Researcher: The target is a DUF4352 domain-containing protein from Mariniflexile, with this sequence: MANLFKCLNIISLTFLLSSSCFYGQNPDFKNLDVQILKVEDRYSIPQGSHAILSSRGSFKMIQLVIKNTGKPPINLNFKNVFALDKLGNRYPIYFLKPFPKKKKKLKGNRNLKKTLYFDFPHNHEPVMILIEDRKFQLYF

The starting design is a 67-residue minibinder: MDTFEFEPSDKGLEELRALARYQESEYYLAMMEAKASGEDASAYERVFRRYEAFRKAADQKALENSQ

Co-folded model of the target and the binder:
């Protein structure tokens, strides 16, 4: 009887410690959220007093807010951001404003506003944006 | 082909050159990483080539301005 109660107490303590470990475990992107502010065609990308001109007619400009809705920081790598067409083809960022470091640490409950420019072939349209492993619709 | 505005200032040209070199290097690396992993590198290569061409044009303009 006493040994059974001691075993149950040890199991309960182990379970509580395991639960605490889950709170401190590896970061993931489940707390990423995105608000799409604007999707437009642009023939140039303003850069200071100058512009980058598209020889193919236009860029797709996507202005958005990336949100960390949780406490753990999220490490974003903008090489892992793509626009997706309806066939699922991936289009990497051509240009990004504000221009960041390669990676961005997004602290808990913080927002990050970005303007992304994508080089889409004529007559192709983005339908989603992929940020790391998360997909977000551009239109509703 | 992507270019810059006609007749950029000296400071503006240097900023565009630095940007182009940075982006060219980043997309070259992304292209090489995709090739090494057996992934489709073609979209990264397209962006790399556009920044390569932009950088070369900006470098040529800087050379002309120095003469």
């Amino acid at each position: 009887m006493a040994n059974l109660f001691k075993c149950l107490n040890i199991i309960s303590l182990t379970f509580l410690l395991s639960s605490s470990c889950f709170y401190g475990q590896n970061p993931d992107f489940k707390n990423l959220d995105v608000q799409i502010l604007k999707v437009e065609d642009r023939y140039s990308i303003p850069q200071g007093s100058h512009a980058i001109l598209s020889s193919r007619g236009s860029f797709k400009m996507i202005q958005l807010v990336i949100k960390n809705t949780g406490k753990p920081p999220i490490n974003l790598n903008f090489k892992n951001v793509f626009a997706l067409d309806k066939l699922g083809n991936r289009y990497p960022i051509y240009f990004l404003k504000p221009f960041p470091k390669k990676k961005k640490k997004l602290k808990g409950n913080r927002n990050l506003k970005k303007t992304l420019y994508f080089d889409f072939p004529h007559n192709h349209e983005p339908v989603m944006i992929l940020i790391e492993d998360r997909k977000f619709q551009l239109y509703f | 082909m992507d270019t810059f505005e006609f007749e950029p200032s000296d400071k503006g040209l240097e900023e565009l050159r630095a940007l182009a070199r940075y982006q060219e290097s980043e997309y070259y690396l992304a292209m090489m990483e995709a090739k090494a992993s057996g992934e489709d590198a073609s979209a990264y290569e397209r962006v790399f080539r556009r920044y390569e061409a932009f950088r070369k044009a900006a470098d040529q303009k800087a050379l002309e301005n120095s003469q």

Which part of the target are we looking at?

Modeller: A surface of strands and loops that includes His50 to Arg56, Phe59, Lys79, Arg90 to Phe95, Phe99 and Asp119. All structures and outcomes here are computed, and none is measured. The starting design has no reliably predicted placement on the target.

Researcher: What does Y51I do, in the binder's second helix?

Modeller: It is computed to be unfavorable. Trading an aromatic ring and hydroxyl for a branched aliphatic side chain leaves the placement uncertain, so contacts cannot explain the decline.

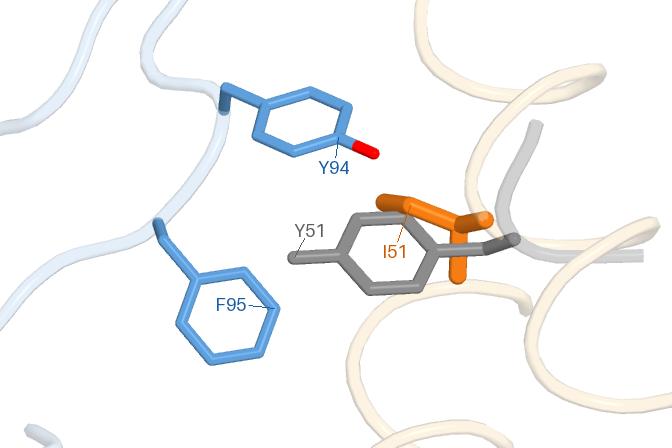
Y51I near target Tyr94 and Phe95, with the old side chain gray, the new one orange and target residues blue. Only one of the repeated predictions is pictured each time, with dashes for its possible hydrogen bonds; the text follows the consensus of the predictions, so the two can differ.

Researcher: And D2K/T3P/E5D/Y27L?

Modeller: That mutant is expected to be a weaker binder than the start. It alters the N-terminal loop's charge and flexibility and removes a ring from the first helix, still without docking convincingly.

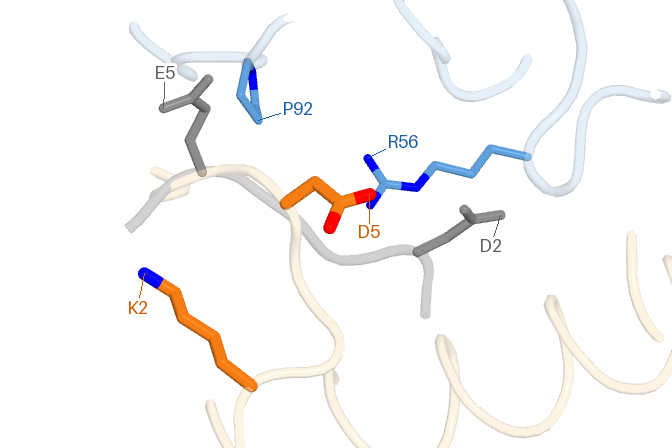
E5D and D2K, with target Arg56 and Pro92.

Researcher: How about Q23I alone?

Modeller: It too is computed to be unfavorable. The first helix gains a hydrophobic side chain in place of an amide, but no dependable interface appears.

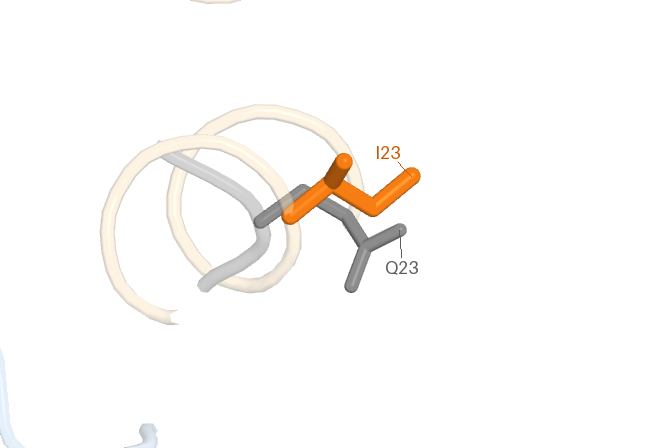
Q23I, with no target residue close enough to draw.

Researcher: What about E26G, in the same helix?

Modeller: A weaker binder is expected. Glycine removes a charge and tends to loosen helices, though with the pose unresolved, either explanation is a guess.

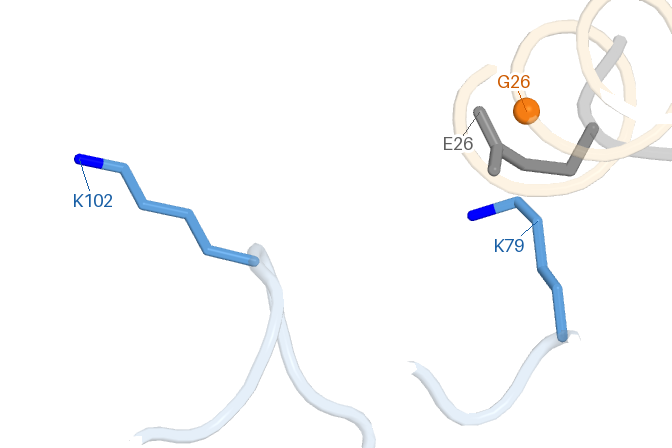
E26G, with target Lys79 and Lys102.

Researcher: How does D2N/L19F/Q23F/A43G fare?

Modeller: The set is computed to be unfavorable. Even with two new aromatic rings on the first helix, the binder finds no clear position. The starting design remains the current lead.

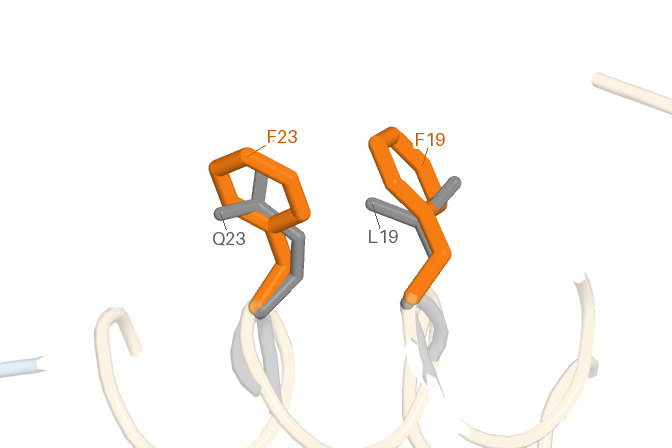
L19F and Q23F, with no target residue near enough to show.

Researcher: What happens with E7K, in the N-terminal loop?

Modeller: This mutant is expected to be a far stronger binder and becomes the current lead. A confident pose emerges, in which Lys7 rests against target His50 and the two hydrogen bond backbone to backbone. Glutamate has the same backbone, so I infer that the side chain matters indirectly, perhaps because removing an acid or adding a positive charge helps the loop settle.

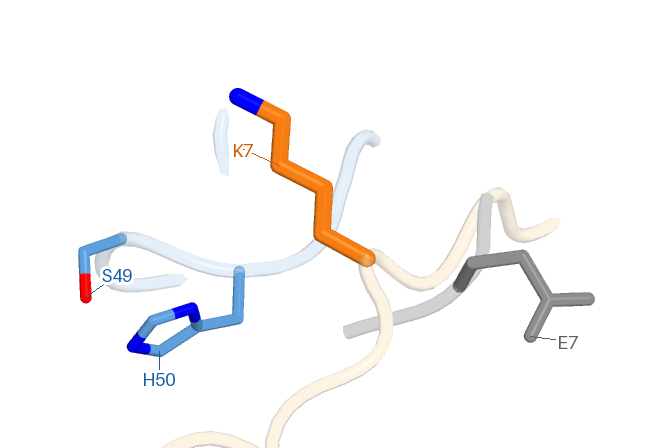
E7K, with target Ser49 and His50.

Researcher: Building on that, what about D2E/E26R/F54T?

Modeller: It is computed to be strongly unfavorable, and the pose becomes uncertain. In the current lead, Asp2 lies against target Leu53, Glu26 forms salt bridges with target Lys79 and Lys102, and Phe54 contacts target Gln47 and Ala51. Arginine would face like charges and threonine offers less packing surface. Either could hurt, but their effects are not separated.

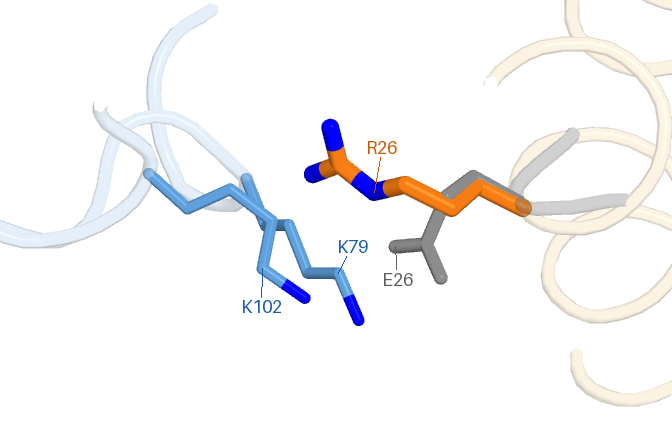
E26R, with target Lys79 and Lys102.

Researcher: And R21K/Y27H/V47N/F54L?

Modeller: A stronger binder is expected, and all four mutations carry forward. In the second helix, Val47 only packed against target Tyr94, whereas Asn47 also hydrogen bonds to the backbone of target Ile93. Tyr27 used to bond to that backbone and touch target Pro92, but His27 merely grazes Ile93. Leu54 keeps target Gln47 and gives up Ala51, while position 21 has no lasting contact either way.

Elsewhere, Glu26 loses target Lys102 and Tyr44 loses target Phe82. The new amide may suit the exposed backbone well enough to offset these losses, but it is not tested alone.

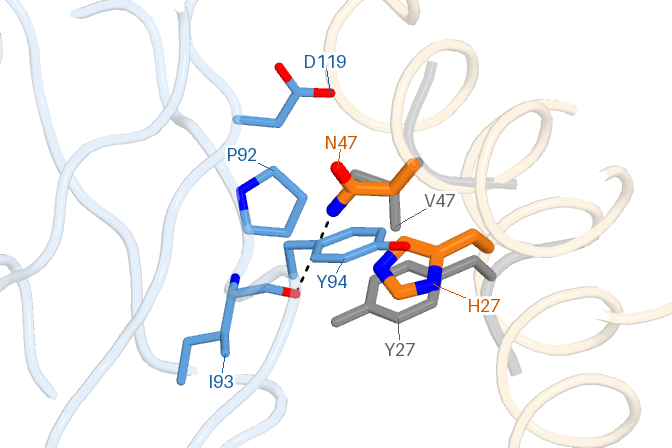
V47N and Y27H, with target Pro92, Ile93, Tyr94 and Asp119.

Researcher: What does A43G do on its own?

Modeller: It is computed to be about neutral and is not kept. Ala43 sits against target Tyr91 and Pro92, while glycine only brushes Arg90 and Pro92. Binder Leu19, Tyr22 and Tyr44 pick up target Phe95, Phe99 and Phe82 respectively, as the N-terminal loop lets go of target Leu53 and Ser54. These changes may cancel.

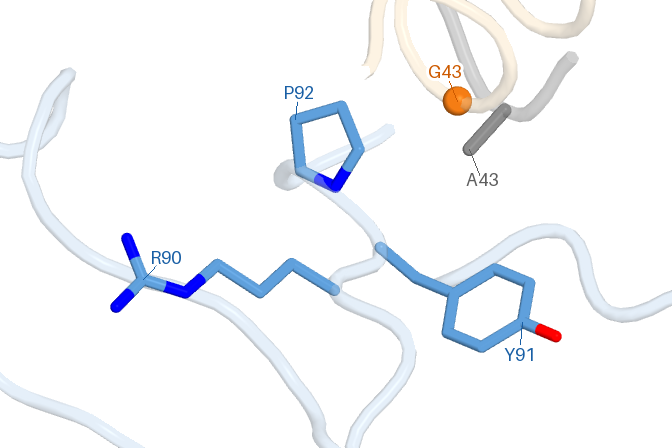
A43G, with target Arg90, Tyr91 and Pro92.

Researcher: How about F4L/Q23D/Y44R?

Modeller: Expect a much weaker binder, with no reliable pose. Phe4 packed against target Leu53, Tyr44 against target Pro92, and Gln23 just reached target Phe99. Shrinking the first and putting charges at the other two plausibly suits these nonpolar partners poorly.

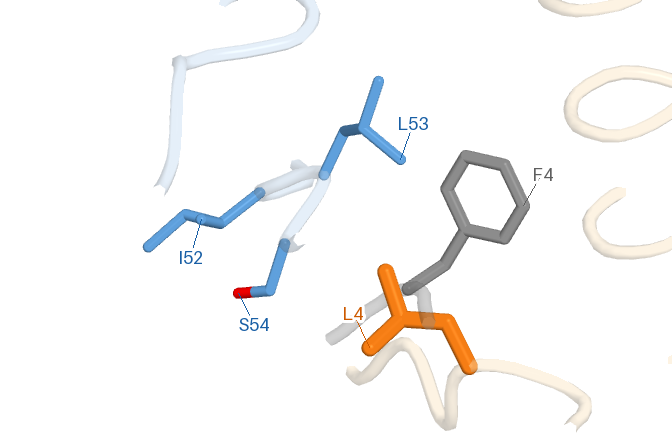
F4L, with target Ile52, Leu53 and Ser54.

Researcher: What about R50I, in the second helix?

Modeller: That single mutation is computed to be highly unfavorable. Binder Arg50 forms a salt bridge with target Asp119, hydrogen bonds to Ser55 and packs against Phe59, Tyr94 and Asp119. With isoleucine, confident docking disappears. The site seems to need arginine's long reach and charged, hydrogen-bonding tip.

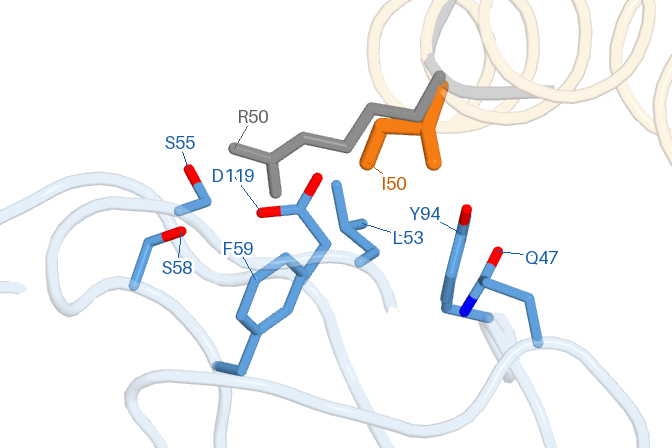
R50I, with target Ser55, Phe59, Tyr94 and Asp119.

Researcher: And P8A, back in the loop?

Modeller: Predicted binding is essentially unchanged, so Pro8 stays. Alanine touches target His50 where proline had no persistent contact, but that apparently adds little.

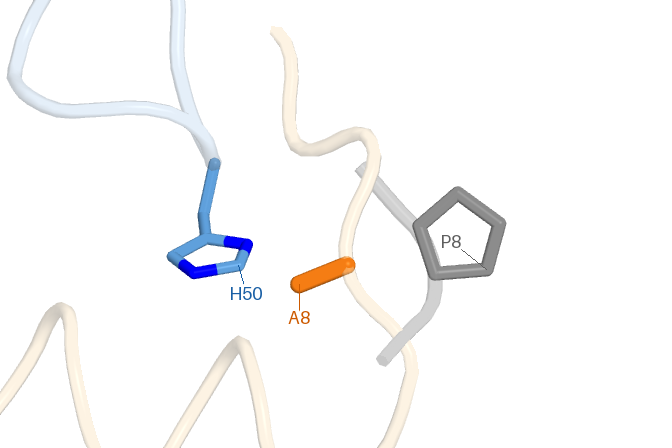
P8A, with target His50.

Researcher: How does E5Q/L16N/E26F do?

Modeller: It is expected to be a far weaker binder, and its placement is unclear. Glu5 paired its backbone with target Ile52, Leu16 lay against target Gln47 and Ala51, and Glu26 formed a salt bridge with target Lys79. Glutamine could keep the backbone bond, so I suspect the lost hydrophobic packing or charge pair.

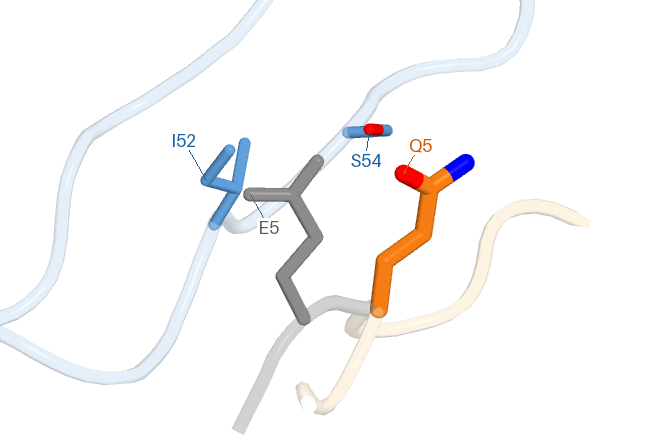
E5Q, with target Ile52 and Ser54.

Researcher: What about Q23Y?

Modeller: It is computed to be roughly neutral, and the current lead stands. Tyrosine packs against target Phe99, which glutamine hardly reached. Aromatic rings often pair well, but this added contact brings no clear gain.

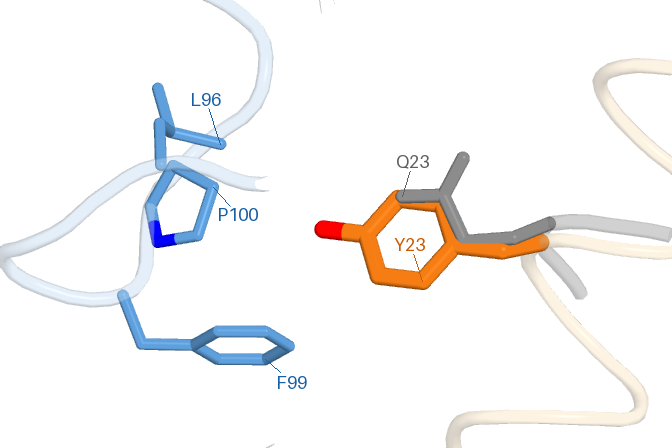
Q23Y, with target Leu96, Phe99 and Pro100.

Researcher: And K7E/L16M/R50Y?

Modeller: The combination is computed to be very unfavorable and has no trustworthy pose. It removes Lys7, which bonded to the backbones of target Ser49 and His50, and replaces Leu16 beside target Gln47 and Ala51. Tyrosine also cannot reproduce Arg50's salt bridge with target Asp119. The earlier single mutations make positions 7 and 50 both suspects.

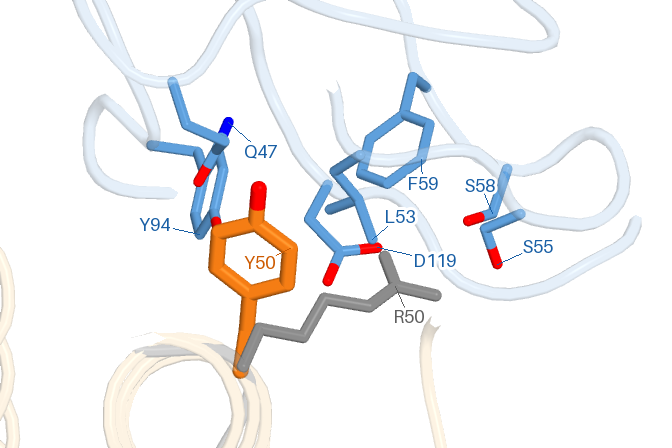
R50Y, with target Ser55, Phe59, Tyr94 and Asp119.

Researcher: What comes of T3K/E15R/Y22R?

Modeller: A much weaker binder is expected, again without a settled position. Thr3 made a backbone hydrogen bond with target Ser54, Glu15 bonded to target His50, and Tyr22 leaned on target Lys102. All three become positive, which may be repelled by this lysine-rich target.

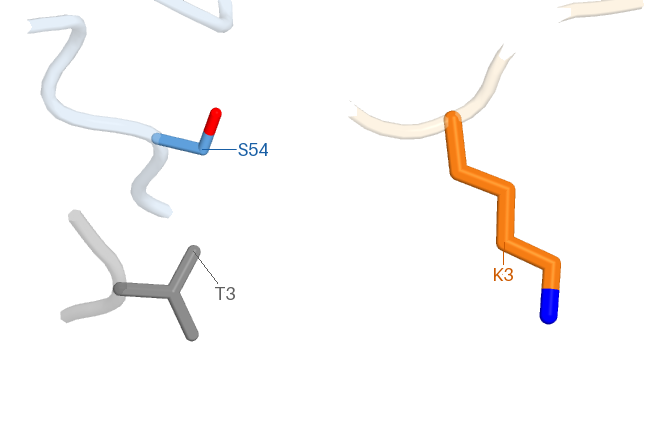
T3K, with target Ser54.

Researcher: How about L54N, in the second helix?

Modeller: It is computed to be strongly unfavorable. Leu54 packed against target Gln47, but the mutant docks differently, with Asn54 bonding to the backbone of the target's C-terminal Phe140. Both leucine and phenylalanine support confident poses here, suggesting that hydrophobic bulk helps hold the binder at this site.

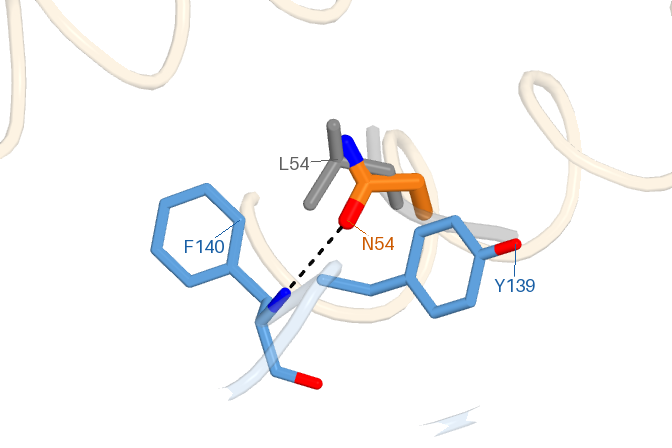
L54N, with target Tyr139 and Phe140.

Researcher: And D2E/E5D/E33A?

Modeller: This mutant is expected to be a stronger binder and becomes the current lead. Asp2 contacted target Leu53 and bonded to Ser55, whereas Glu2 only skims Ser54 and Arg56. Asp5 loses the backbone bond to target Ile52, and position 33 has no stable contact before or after. Lys7 also loses its backbone bond to target His50, and Leu16 leaves target Gln47 and Ala51.

Meanwhile, Leu19 gains target Phe95 and Tyr22 gains target Phe99. That packing may help, but it also appears with the neutral A43G, so the contacts do not fully explain the improvement.

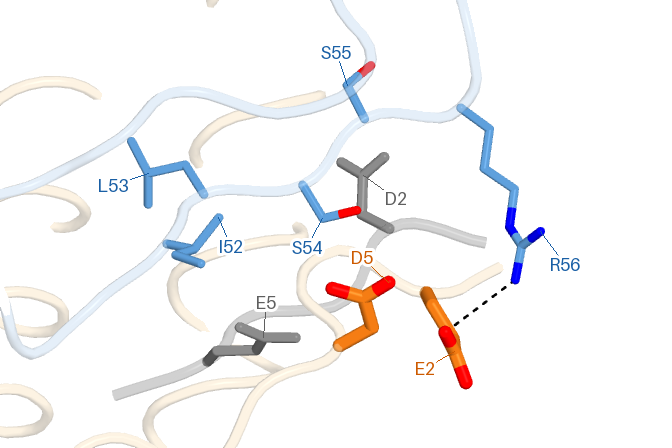
D2E and E5D, with target Ile52 through Arg56.

Researcher: What does E2Q/E15Y/R50Q do?

Modeller: It is computed to be markedly unfavorable. Gln2 packs against target Arg56, and Tyr15 bonds to target Gln47 where Glu15 now has no regular partner. Lys7 and Leu16 also gain target Ile52 and Ala51, respectively. Gln50 still touches target Tyr94 and hydrogen bonds to Asp119, but loses the salt bridge and the contacts with Ser55 and Phe59. That probably outweighs the gains, consistent with the other replacements of Arg50.

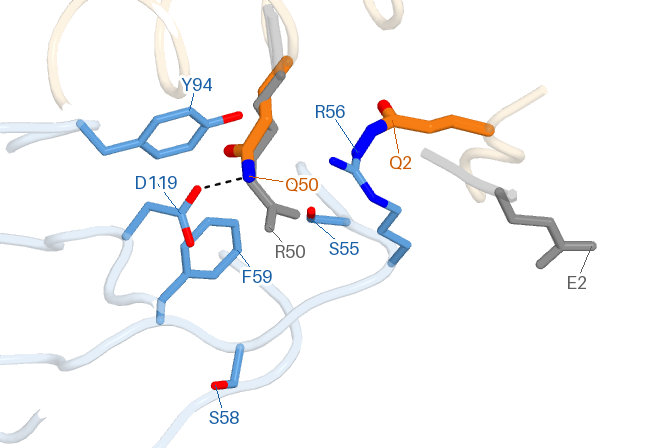
R50Q and E2Q, with target Ser55, Arg56, Phe59, Tyr94 and Asp119.

Researcher: Which design comes out best overall?

Modeller: The one combining E7K, R21K/Y27H/V47N/F54L and D2E/E5D/E33A. It has a confidently modelled interface and is expected to be a far stronger binder than the start.

Its sequence is: METFDFKPSDKGLEELRALAKYQESEHYLAMMAAKASGEDASAYERNFRRYEALRKAADQKALENSQ

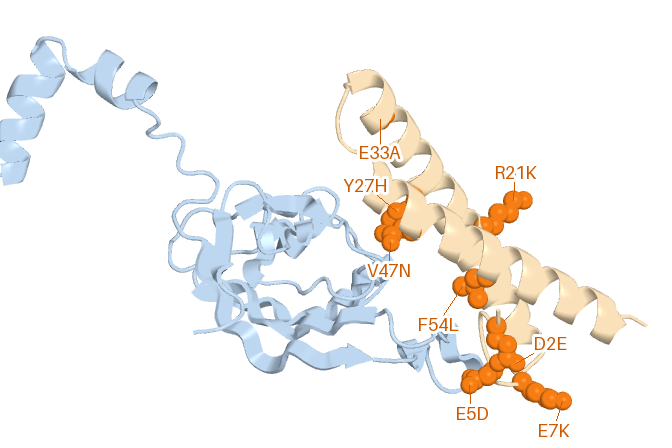
The final complex, with the target pale blue, the binder pale orange and side chains that differ from the start as orange spheres.

Researcher: So what does this target want from a binder?

Modeller: The predictions most clearly favor arginine at binder position 50, pairing with target Asp119 and reaching Ser55, Phe59 and Tyr94. They also favor a large hydrophobic residue at 54, where leucine ends up against target Leu53. Nearby, binder Asn47 and Tyr51 hydrogen bond to the target backbone at Ile93 and Tyr94, and both pack against Tyr94. Binder Ala43 and Tyr44 cover target Pro92, although glycine is tolerated at 43, and Arg46 lies against target Asp119 and Pro121.

On the first helix, the favored design places hydrophobic Leu19 against target Phe95 and Phe99, aromatic Tyr22 against Phe99, and acidic Glu26 opposite Lys79, though none is tested alone in a confident pose. Lysine is favored over glutamate at binder position 7, even though its contacts fade in the final model.

The predictions argue against replacing Arg50 or making position 54 small and polar, and more tentatively against removing the acid at 26 or adding several positive charges at the interface. Extra contacts alone, as at binder positions 8 and 23, bring no computed benefit.